Side-chain swaps in a nanobody against a Parvarchaeum response regulator receiver protein

The target was a response regulator receiver protein from Parvarchaeum, possibly a single domain of it: MRNTDITAEPGKEFVFRLKDGKEVGRAGTLNGFESLIRTLPSDSLEFHNNGKHFSAWLRYLKQDKIANAFDRIDSKGELLRKDLLNAIKLNKL

The starting nanobody, numbered sequentially rather than by an antibody scheme, was: QVQLQESGGGLVQAGGSLRLSCAASRSVSDFYWLNWYRQPPGMQRELVATIMSDGSITYADSVKGRFTISRDRARNTVYLQMNSLKPEDTGVYYCNAIDLKPPYLAGGEYWGQGTQVTVSS

The two are predicted to dock like this:
Amino acid sequence: MRNTDITAEPGKEFVFRLKDGKEVGRAGTLNGFESLIRTLPSDSLEFHNNGKHFSAWLRYLKQDKIANAFDRIDSKGELLRKDLLNAIKLNKL
Amino acid sequence: QVQLQESGGGLVQAGGSLRLSCAASRSVSDFYWLNWYRQPPGMQRELVATIMSDGSITYADSVKGRFTISRDRARNTVYLQMNSLKPEDTGVYYCNAIDLKPPYLAGGEYWGQGTQVTVSS
């Protein structure tokens, strides 16, 4: 049986935060990560995108195509959410 | 590894002041967040104050104007000056530091043991 959901090792989950450090979500899998990008505050997405935090974690998961696509995204607000989700959809293996 | 050690808690009458200290065992200049949390009796832990790596500071609404967070990089210490204390400020106060090392790992978060603050009426 093949596991199609890419999974981080325990203790290596992505922790979504607001700028003040408050945790607003935690993803241990690529599908969970995508789901949280869909629903979490856009301020959290902007914080992490500005810091290149998403692409660093995606490269840890060996998701270089998605990470490279994320590196090219510099949009804000709800456009950022759309761009991130499209990049996942178009580059998911 | 990082160790955080709080001190300065105690019993104080309403209207009084306390200064909490949090000593770090290694340099904290690289942490993205340095926080104070508190856990009131029977309640969930809540964020009280934050210093970010760029020097920005935020406070919970309930403590604005009464509490001041600061740090001393030379001593690797974070402070919480608490003035005009109220019985509602009673709780265990925790120091918290979060490192944003790539990749983002849950294991980049460190907590102190907590120090009890009791404000009597």

All structures and binding effects described here came from computation, and none was measured.

The first step, Ile57Thr + Pro102Phe, changed a binder CDR2 residue with no stable target contact and a CDR3 proline that only grazed target Ala56. The modelled interface improved greatly, and the variant became the incumbent, the design on which further swaps were made. Neither new side chain held a contact, but binder Pro103 gained a backbone hydrogen bond to target Arg17, and binder Tyr104 and Ala106 met target Trp57 and Gly11, respectively. Binder Met52 lost its packing with target Lys19, as did Pro103 with target Tyr60. The benefit probably came indirectly, from a reseated CDR3.

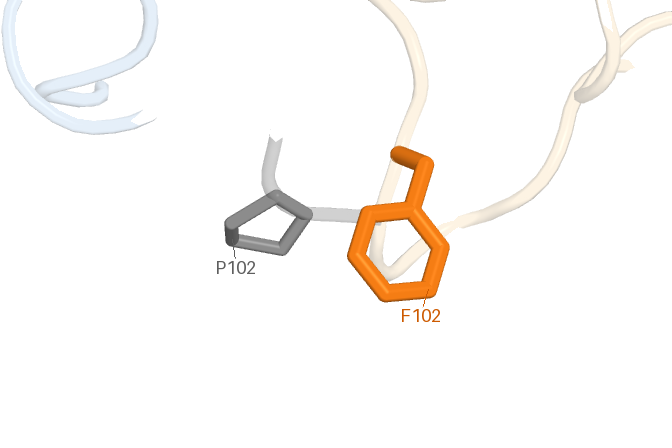
Pro102Phe is shown with the old binder overlaid on the new pose, the old side chain gray and the new one orange; target residues, blue in other close-ups, are too distant to appear. Dashes in these pictures mark polar contacts in a single prediction; the text follows the consensus of the predictions, so the two can differ.

Step 2, Thr58Ile, replaced a CDR2 threonine in marginal contact with target Asp20. The swap was predicted to be neutral and was not kept. Isoleucine rested more fully against Asp20, but a hydrocarbon group presumably gained little beside a charged residue.

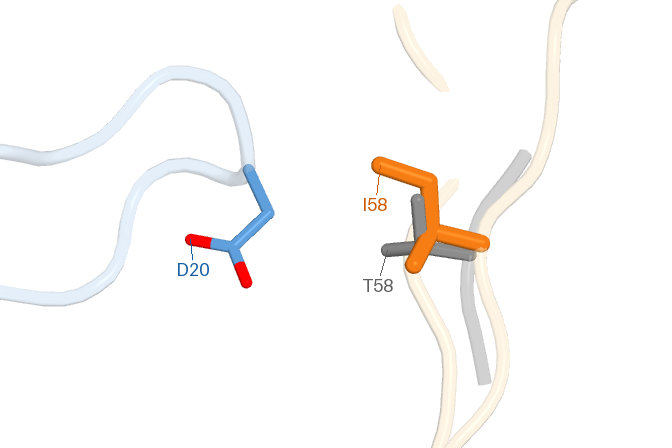
Thr58Ile is shown beside target Asp20.

Step 3 was Asn35Pro + Leu105Pro + Ala106Asp. Asn35 in CDR1 had brushed target Asp20. In CDR3, Leu105 had lain against target Lys12, and Ala106 against target Gly11 and Glu13, with a backbone hydrogen bond to the latter. Predicted affinity decreased sharply. The pose shifted, all three positions lost their contacts, and hydrogen bonds from binder Trp33 and Pro103 to target Asp20 and Arg17 disappeared. The prolines may have distorted the backbone, and Glu13 may have repelled the new aspartate.

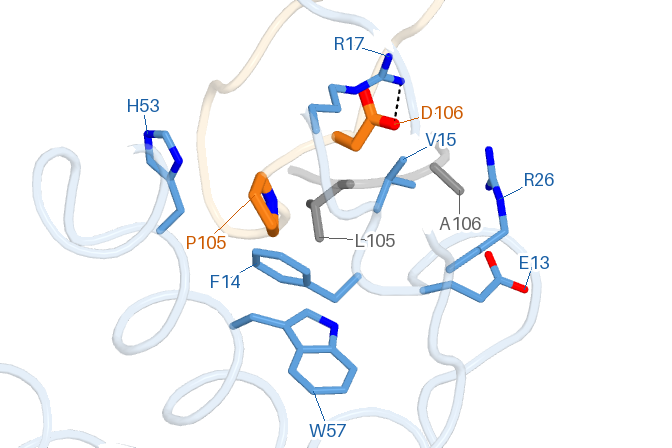
Leu105Pro + Ala106Asp is shown with target residues including Glu13, Phe14 and Val15.

In step 4, Ile98Val shortened a CDR3 side chain that touched target Arg17. The modelled interaction got stronger, and Val98 was carried forward. Valine kept the same contact, so the contacts did not explain the gain; the smaller group may simply have fitted more easily beside the arginine.

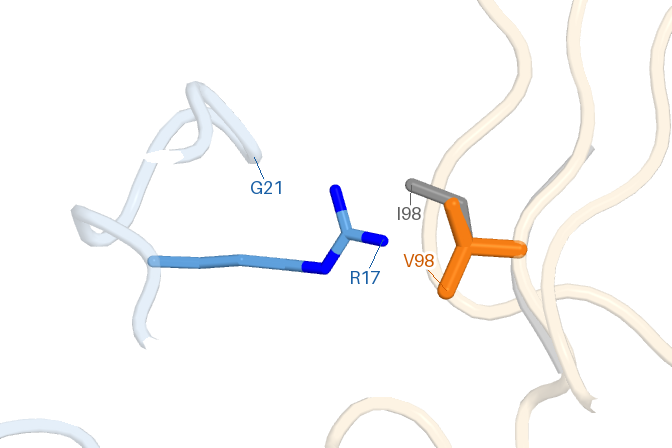
Ile98Val is shown with target Arg17 and Gly21.

Step 5, Trp33Phe + Tyr104Ala, altered two aromatic residues. Trp33 in CDR1 had contacted target Arg17, Lys19, Asp20, Gly21 and Phe47, and hydrogen-bonded to the backbone of Lys19 and Asp20. Tyr104 in CDR3 had sat against target Phe14, His53 and Trp57, its backbone bonded to that of target Val15. The pair was predicted to be strongly deleterious. Phe33 preserved the packing but, lacking the indole NH, lost the hydrogen bonds, while Ala104 kept its backbone bond but no longer reached Trp57. Removing a ring from the target's aromatic patch was a plausible cause, although the two swaps were not separated.

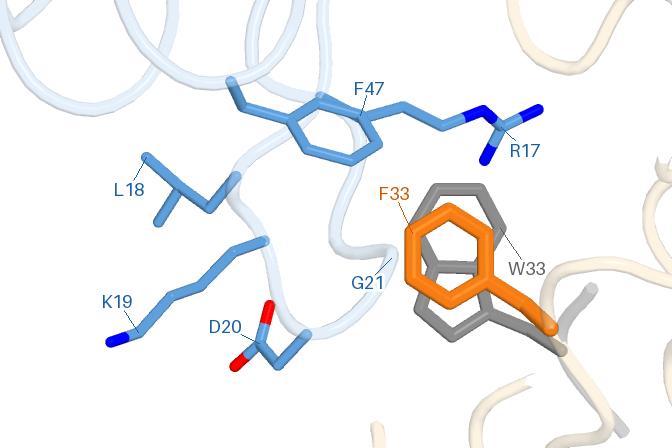
Trp33Phe is shown against target residues Arg17 to Gly21 and Phe47.

Step 6, Val28Ile, enlarged a CDR1 residue that made no persistent contact with the target. Predicted affinity was essentially unchanged, and the incumbent stood. Isoleucine did not engage the target either, which probably accounted for the result.

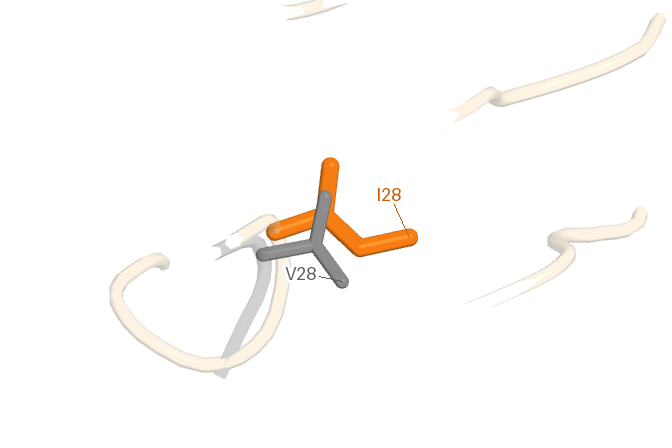
Val28Ile is shown with no target residue near enough to draw.

In step 7, Tyr32Val + Tyr104Thr removed the CDR1 ring beside target Phe47 and the CDR3 ring beside target Phe14, His53 and Trp57. The modelled interface deteriorated severely. Val32 still touched Phe47, but Thr104 retained only Phe14 and lost the backbone bond to target Val15. Short, branched side chains probably could not cover these aromatic surfaces as the tyrosines had.

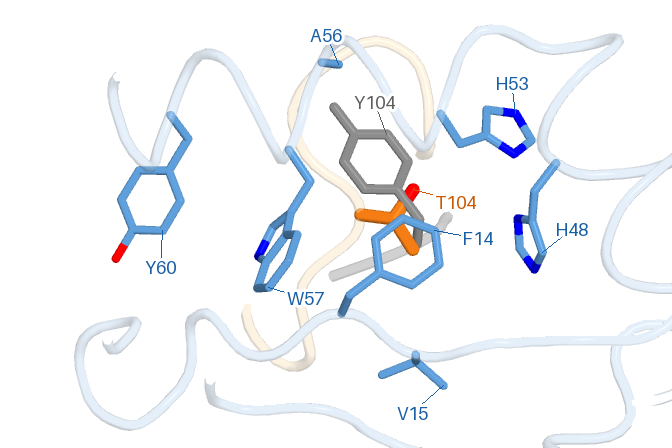
Tyr104Thr is shown with target residues including Phe14, Val15, His53 and Trp57.

Step 8, Trp33Tyr + Phe102Leu, changed the tryptophan spanning the target's Arg17 to Gly21 loop and Phe47, along with a CDR3 residue lacking stable contacts. This combination was predicted to be harmful. Tyr33 hydrogen-bonded to the backbone of target Lys19 but lost Arg17 and Phe47, and Leu102 remained unengaged. The result suggested that a hydrogen bond did not make up for narrower packing, though an effect of Leu102 on loop shape was also possible.

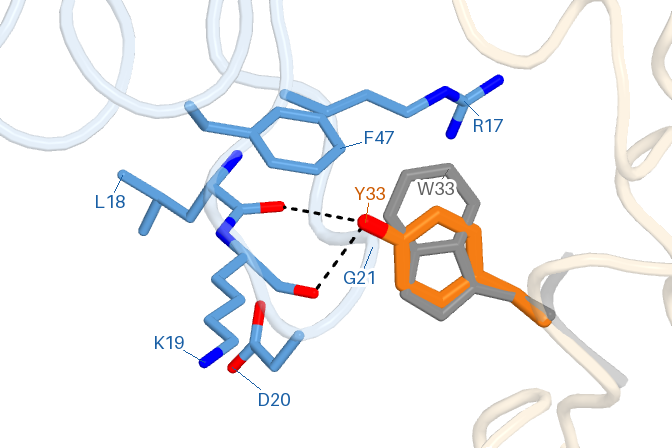
Trp33Tyr is shown with target residues Arg17 to Gly21 and Phe47.

Step 9 was Val28Ile + Gly108Leu + Glu109Gln. Of the three original residues, only Glu109 in CDR3 had engaged the target, forming salt bridges with its Arg17 and Arg26 while lying near its like-charged Glu23. Predicted affinity increased, and all three swaps entered the incumbent. Gln109 only skimmed those residues, Ile28 and Leu108 made no lasting contacts, and binder Ala106 lost target Gly11. Relief of repulsion may have offset the lost salt bridges, and replacing a flexible glycine may have steadied CDR3, but no single swap could be credited.

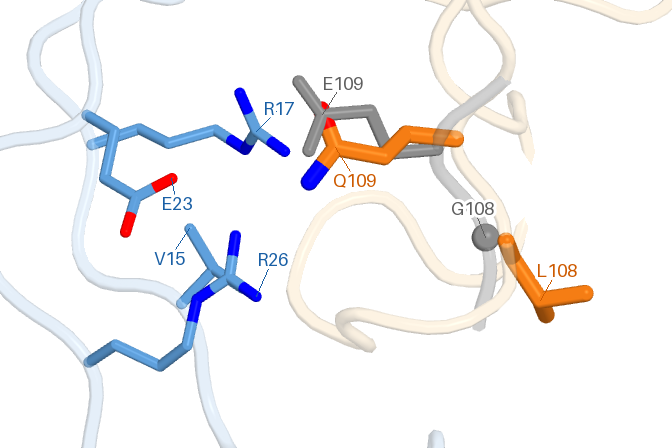
Gly108Leu + Glu109Gln is shown with target Val15, Arg17, Glu23 and Arg26.

Step 10, Tyr32Arg + Leu105Ile + Ala106Val, involved the binder's contacts with target Phe47, with Lys12, and with Glu13 and Arg26, respectively. The modelled interaction got much weaker. Arg32 stayed against Phe47, and Val106 kept its backbone bond while adding target Val15, but Ile105 made only glancing contacts. Loss of the aromatic pairing at position 32, or crowding by two adjacent beta-branched residues, could have been responsible.

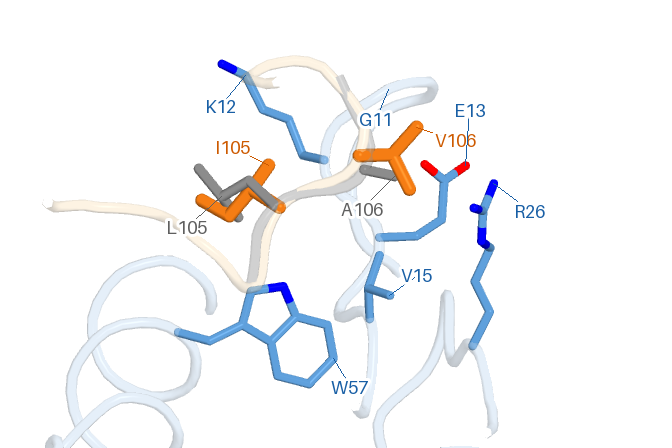
Leu105Ile + Ala106Val is shown with target residues including Lys12, Glu13, Val15 and Arg26.

In step 11, Trp33Ile was made alone, removing the ring that covered the target's Arg17 to Gly21 loop and Phe47. It was predicted to be highly deleterious. Isoleucine reached only target Gly21 and made no hydrogen bond, which pointed to a need for a broad, flat side chain here.

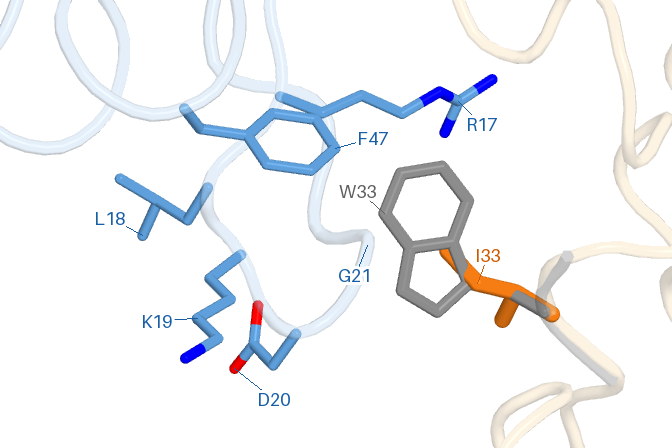
Trp33Ile is shown beside target residues Arg17 to Gly21 and Phe47.

Step 12, Tyr104Phe + Leu105Gly, took the hydroxyl from the ring facing target Phe14, His53 and Trp57 and deleted the side chain resting on target Lys12. Predicted affinity decreased steeply. The binder could not be placed reliably, so there were no new contacts to interpret. Glycine may have loosened CDR3, although a role for the hydroxyl could not be excluded.

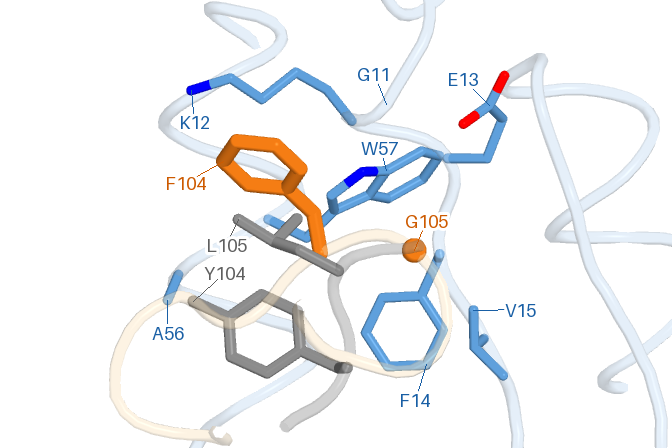
Tyr104Phe + Leu105Gly is overlaid on the earlier design's pose, with target residues including Lys12, Phe14 and Trp57.

Step 13 was Thr50Gln + Thr58Arg + Tyr104Arg. In CDR2, Thr50 had hydrogen-bonded to the backbone of target Asp20 and Thr58 had leaned on the same residue, while Tyr104 had occupied the target's aromatic patch. The set was predicted to be very harmful, and no dependable pose emerged. Longer side chains may have crowded Asp20, or the patch may have accommodated a charged arginine poorly.

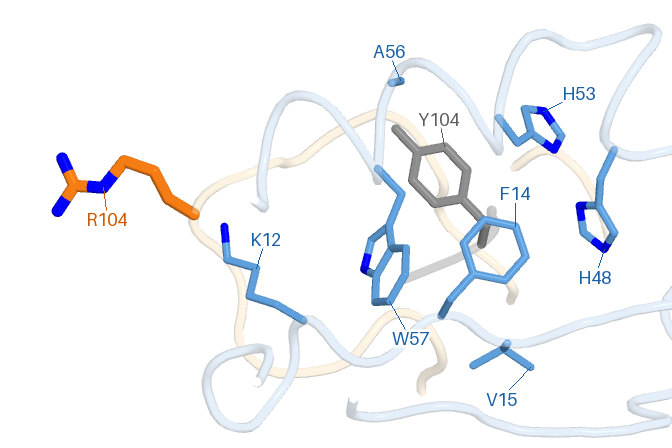
Tyr104Arg is overlaid on the earlier design's pose, with target residues including Phe14, His53 and Trp57.

In step 14, Tyr32Val + Pro103Asp replaced the ring against target Phe47 and the CDR3 proline whose backbone bonded to target Arg17. A large deterioration of the modelled interface followed, leaving the binding geometry uncertain. Proline's rigidity may have held the loop in register with the target, though the loss of Tyr32 could also have contributed.

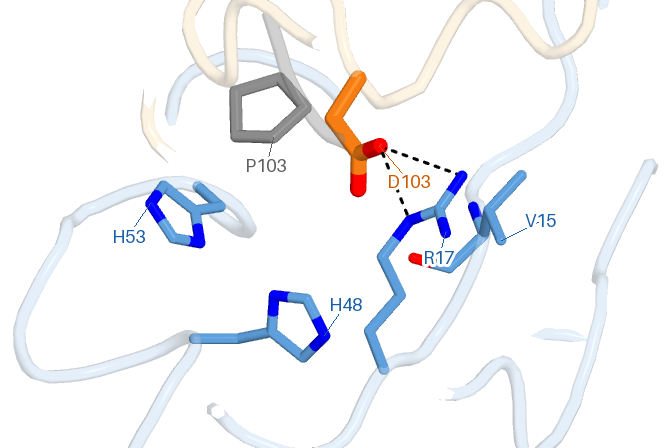
Pro103Asp is shown with target Val15, Arg17, His48 and His53.

Step 15, Met52Ala + Gln109Glu, changed two lightly engaged residues: Met52 in CDR2, near target Lys19, and Gln109, near target Arg17, Glu23 and Arg26. The pair was predicted to be harmless but brought no gain and was not retained. Ala52 had no stable contact, whereas Glu109 recovered both salt bridges. Repulsion from Glu23, the cost of desolvating the charges or the loss of methionine may have cancelled their benefit.

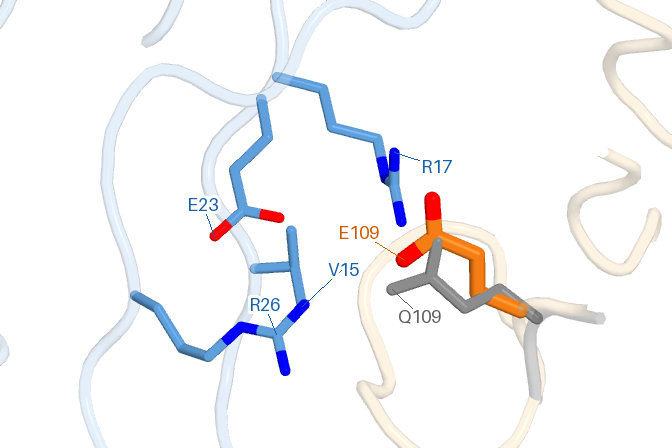
Gln109Glu is shown with target Val15, Arg17, Glu23 and Arg26.

Step 16, Trp33Phe + Gln109Glu, replaced the same glutamine together with the tryptophan that covered the target loop and Phe47 and bonded to the backbone of target Lys19. The modelled interface improved, and this variant became the incumbent. Phe33 kept all the packing partners without the hydrogen bond, Glu109 bridged to target Arg17 and Arg26, and binder framework residue Leu47 came against target Asp20. Neither swap was isolated, but the indole hydrogen bond appeared dispensable, making Tyr104Ala the likelier source of the loss in step 5.

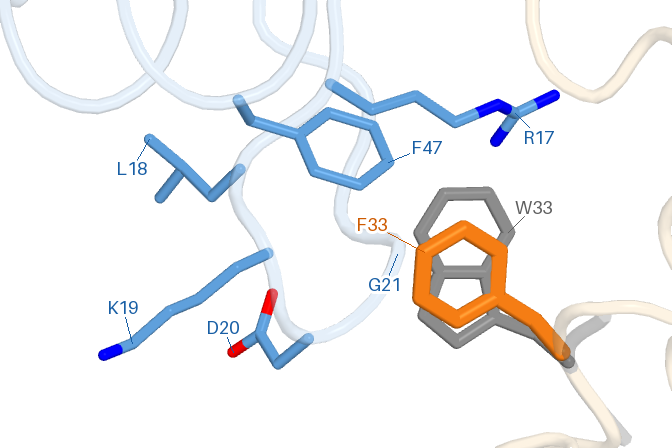
Trp33Phe is shown with target residues Arg17 to Gly21 and Phe47.

Step 17, Phe33Ser + Ala106Ile, removed the ring lying across that target loop and enlarged the alanine paired with target Glu13. The modelled interaction became far weaker. Ser33 held no contact, and binder Leu47, Thr50 and Thr58 all lost interactions with target Asp20. Ile106 added target Gly11, Val15 and Arg26, and binder Tyr32 and Met52 found new contacts on the loop, but these apparently could not replace the missing ring.

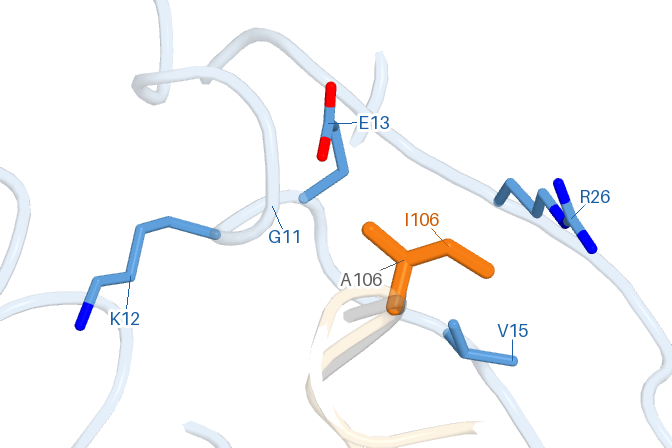
Ala106Ile is shown with target Gly11, Lys12, Glu13, Val15 and Arg26.

The best design overall was the incumbent from step 16: QVQLQESGGGLVQAGGSLRLSCAASRSISDFYFLNWYRQPPGMQRELVATIMSDGSTTYADSVKGRFTISRDRARNTVYLQMNSLKPEDTGVYYCNAVDLKFPYLAGLEYWGQGTQVTVSS

It differed from the start by Val28Ile + Trp33Phe + Ile57Thr + Ile98Val + Pro102Phe + Gly108Leu, position 109 having returned to glutamate. Its interface was modelled with confidence and was predicted to be greatly improved over the starting one.

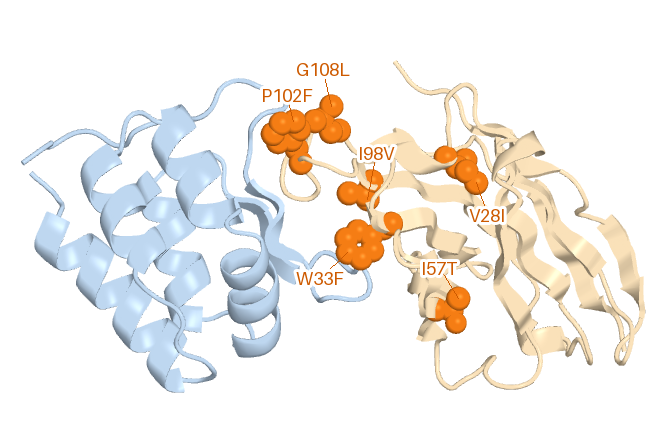
The final complex is shown with the target pale blue, the binder pale orange and the side chains that differ from the start as orange spheres.

Taken together, the predictions favored a binder with two aromatic anchors. Position 33 called for phenylalanine or tryptophan spread across the target's Arg17 to Gly21 loop and Phe47, supported by binder Tyr32 on Phe47 and by Leu47, Thr50 and Thr58 around target Asp20. Position 104 was best served by tyrosine against target Phe14, His53 and Trp57. It lay in a stretch where binder Pro103, Tyr104, Ala106 and Gly107 made backbone hydrogen bonds to target Arg17, Val15, Glu13 and Gly11, respectively, with Leu105 resting on target Lys12. Near target Arg17, valine was preferred to isoleucine at binder position 98, and position 109 accepted either a salt-bridging glutamate or glutamine. Swaps without direct contacts, at positions 28, 57, 102 and 108, featured in beneficial combinations, though their individual value was not established.

The predictions disfavored isoleucine or serine at position 33 and, less severely, a variant carrying tyrosine there. They also disfavored every variant that replaced Tyr32 or any residue from Pro103 to Ala106, although those swaps always came in combinations. Preserving the aromatic packing and the CDR3 backbone pairing appeared to matter more than adding contacts elsewhere.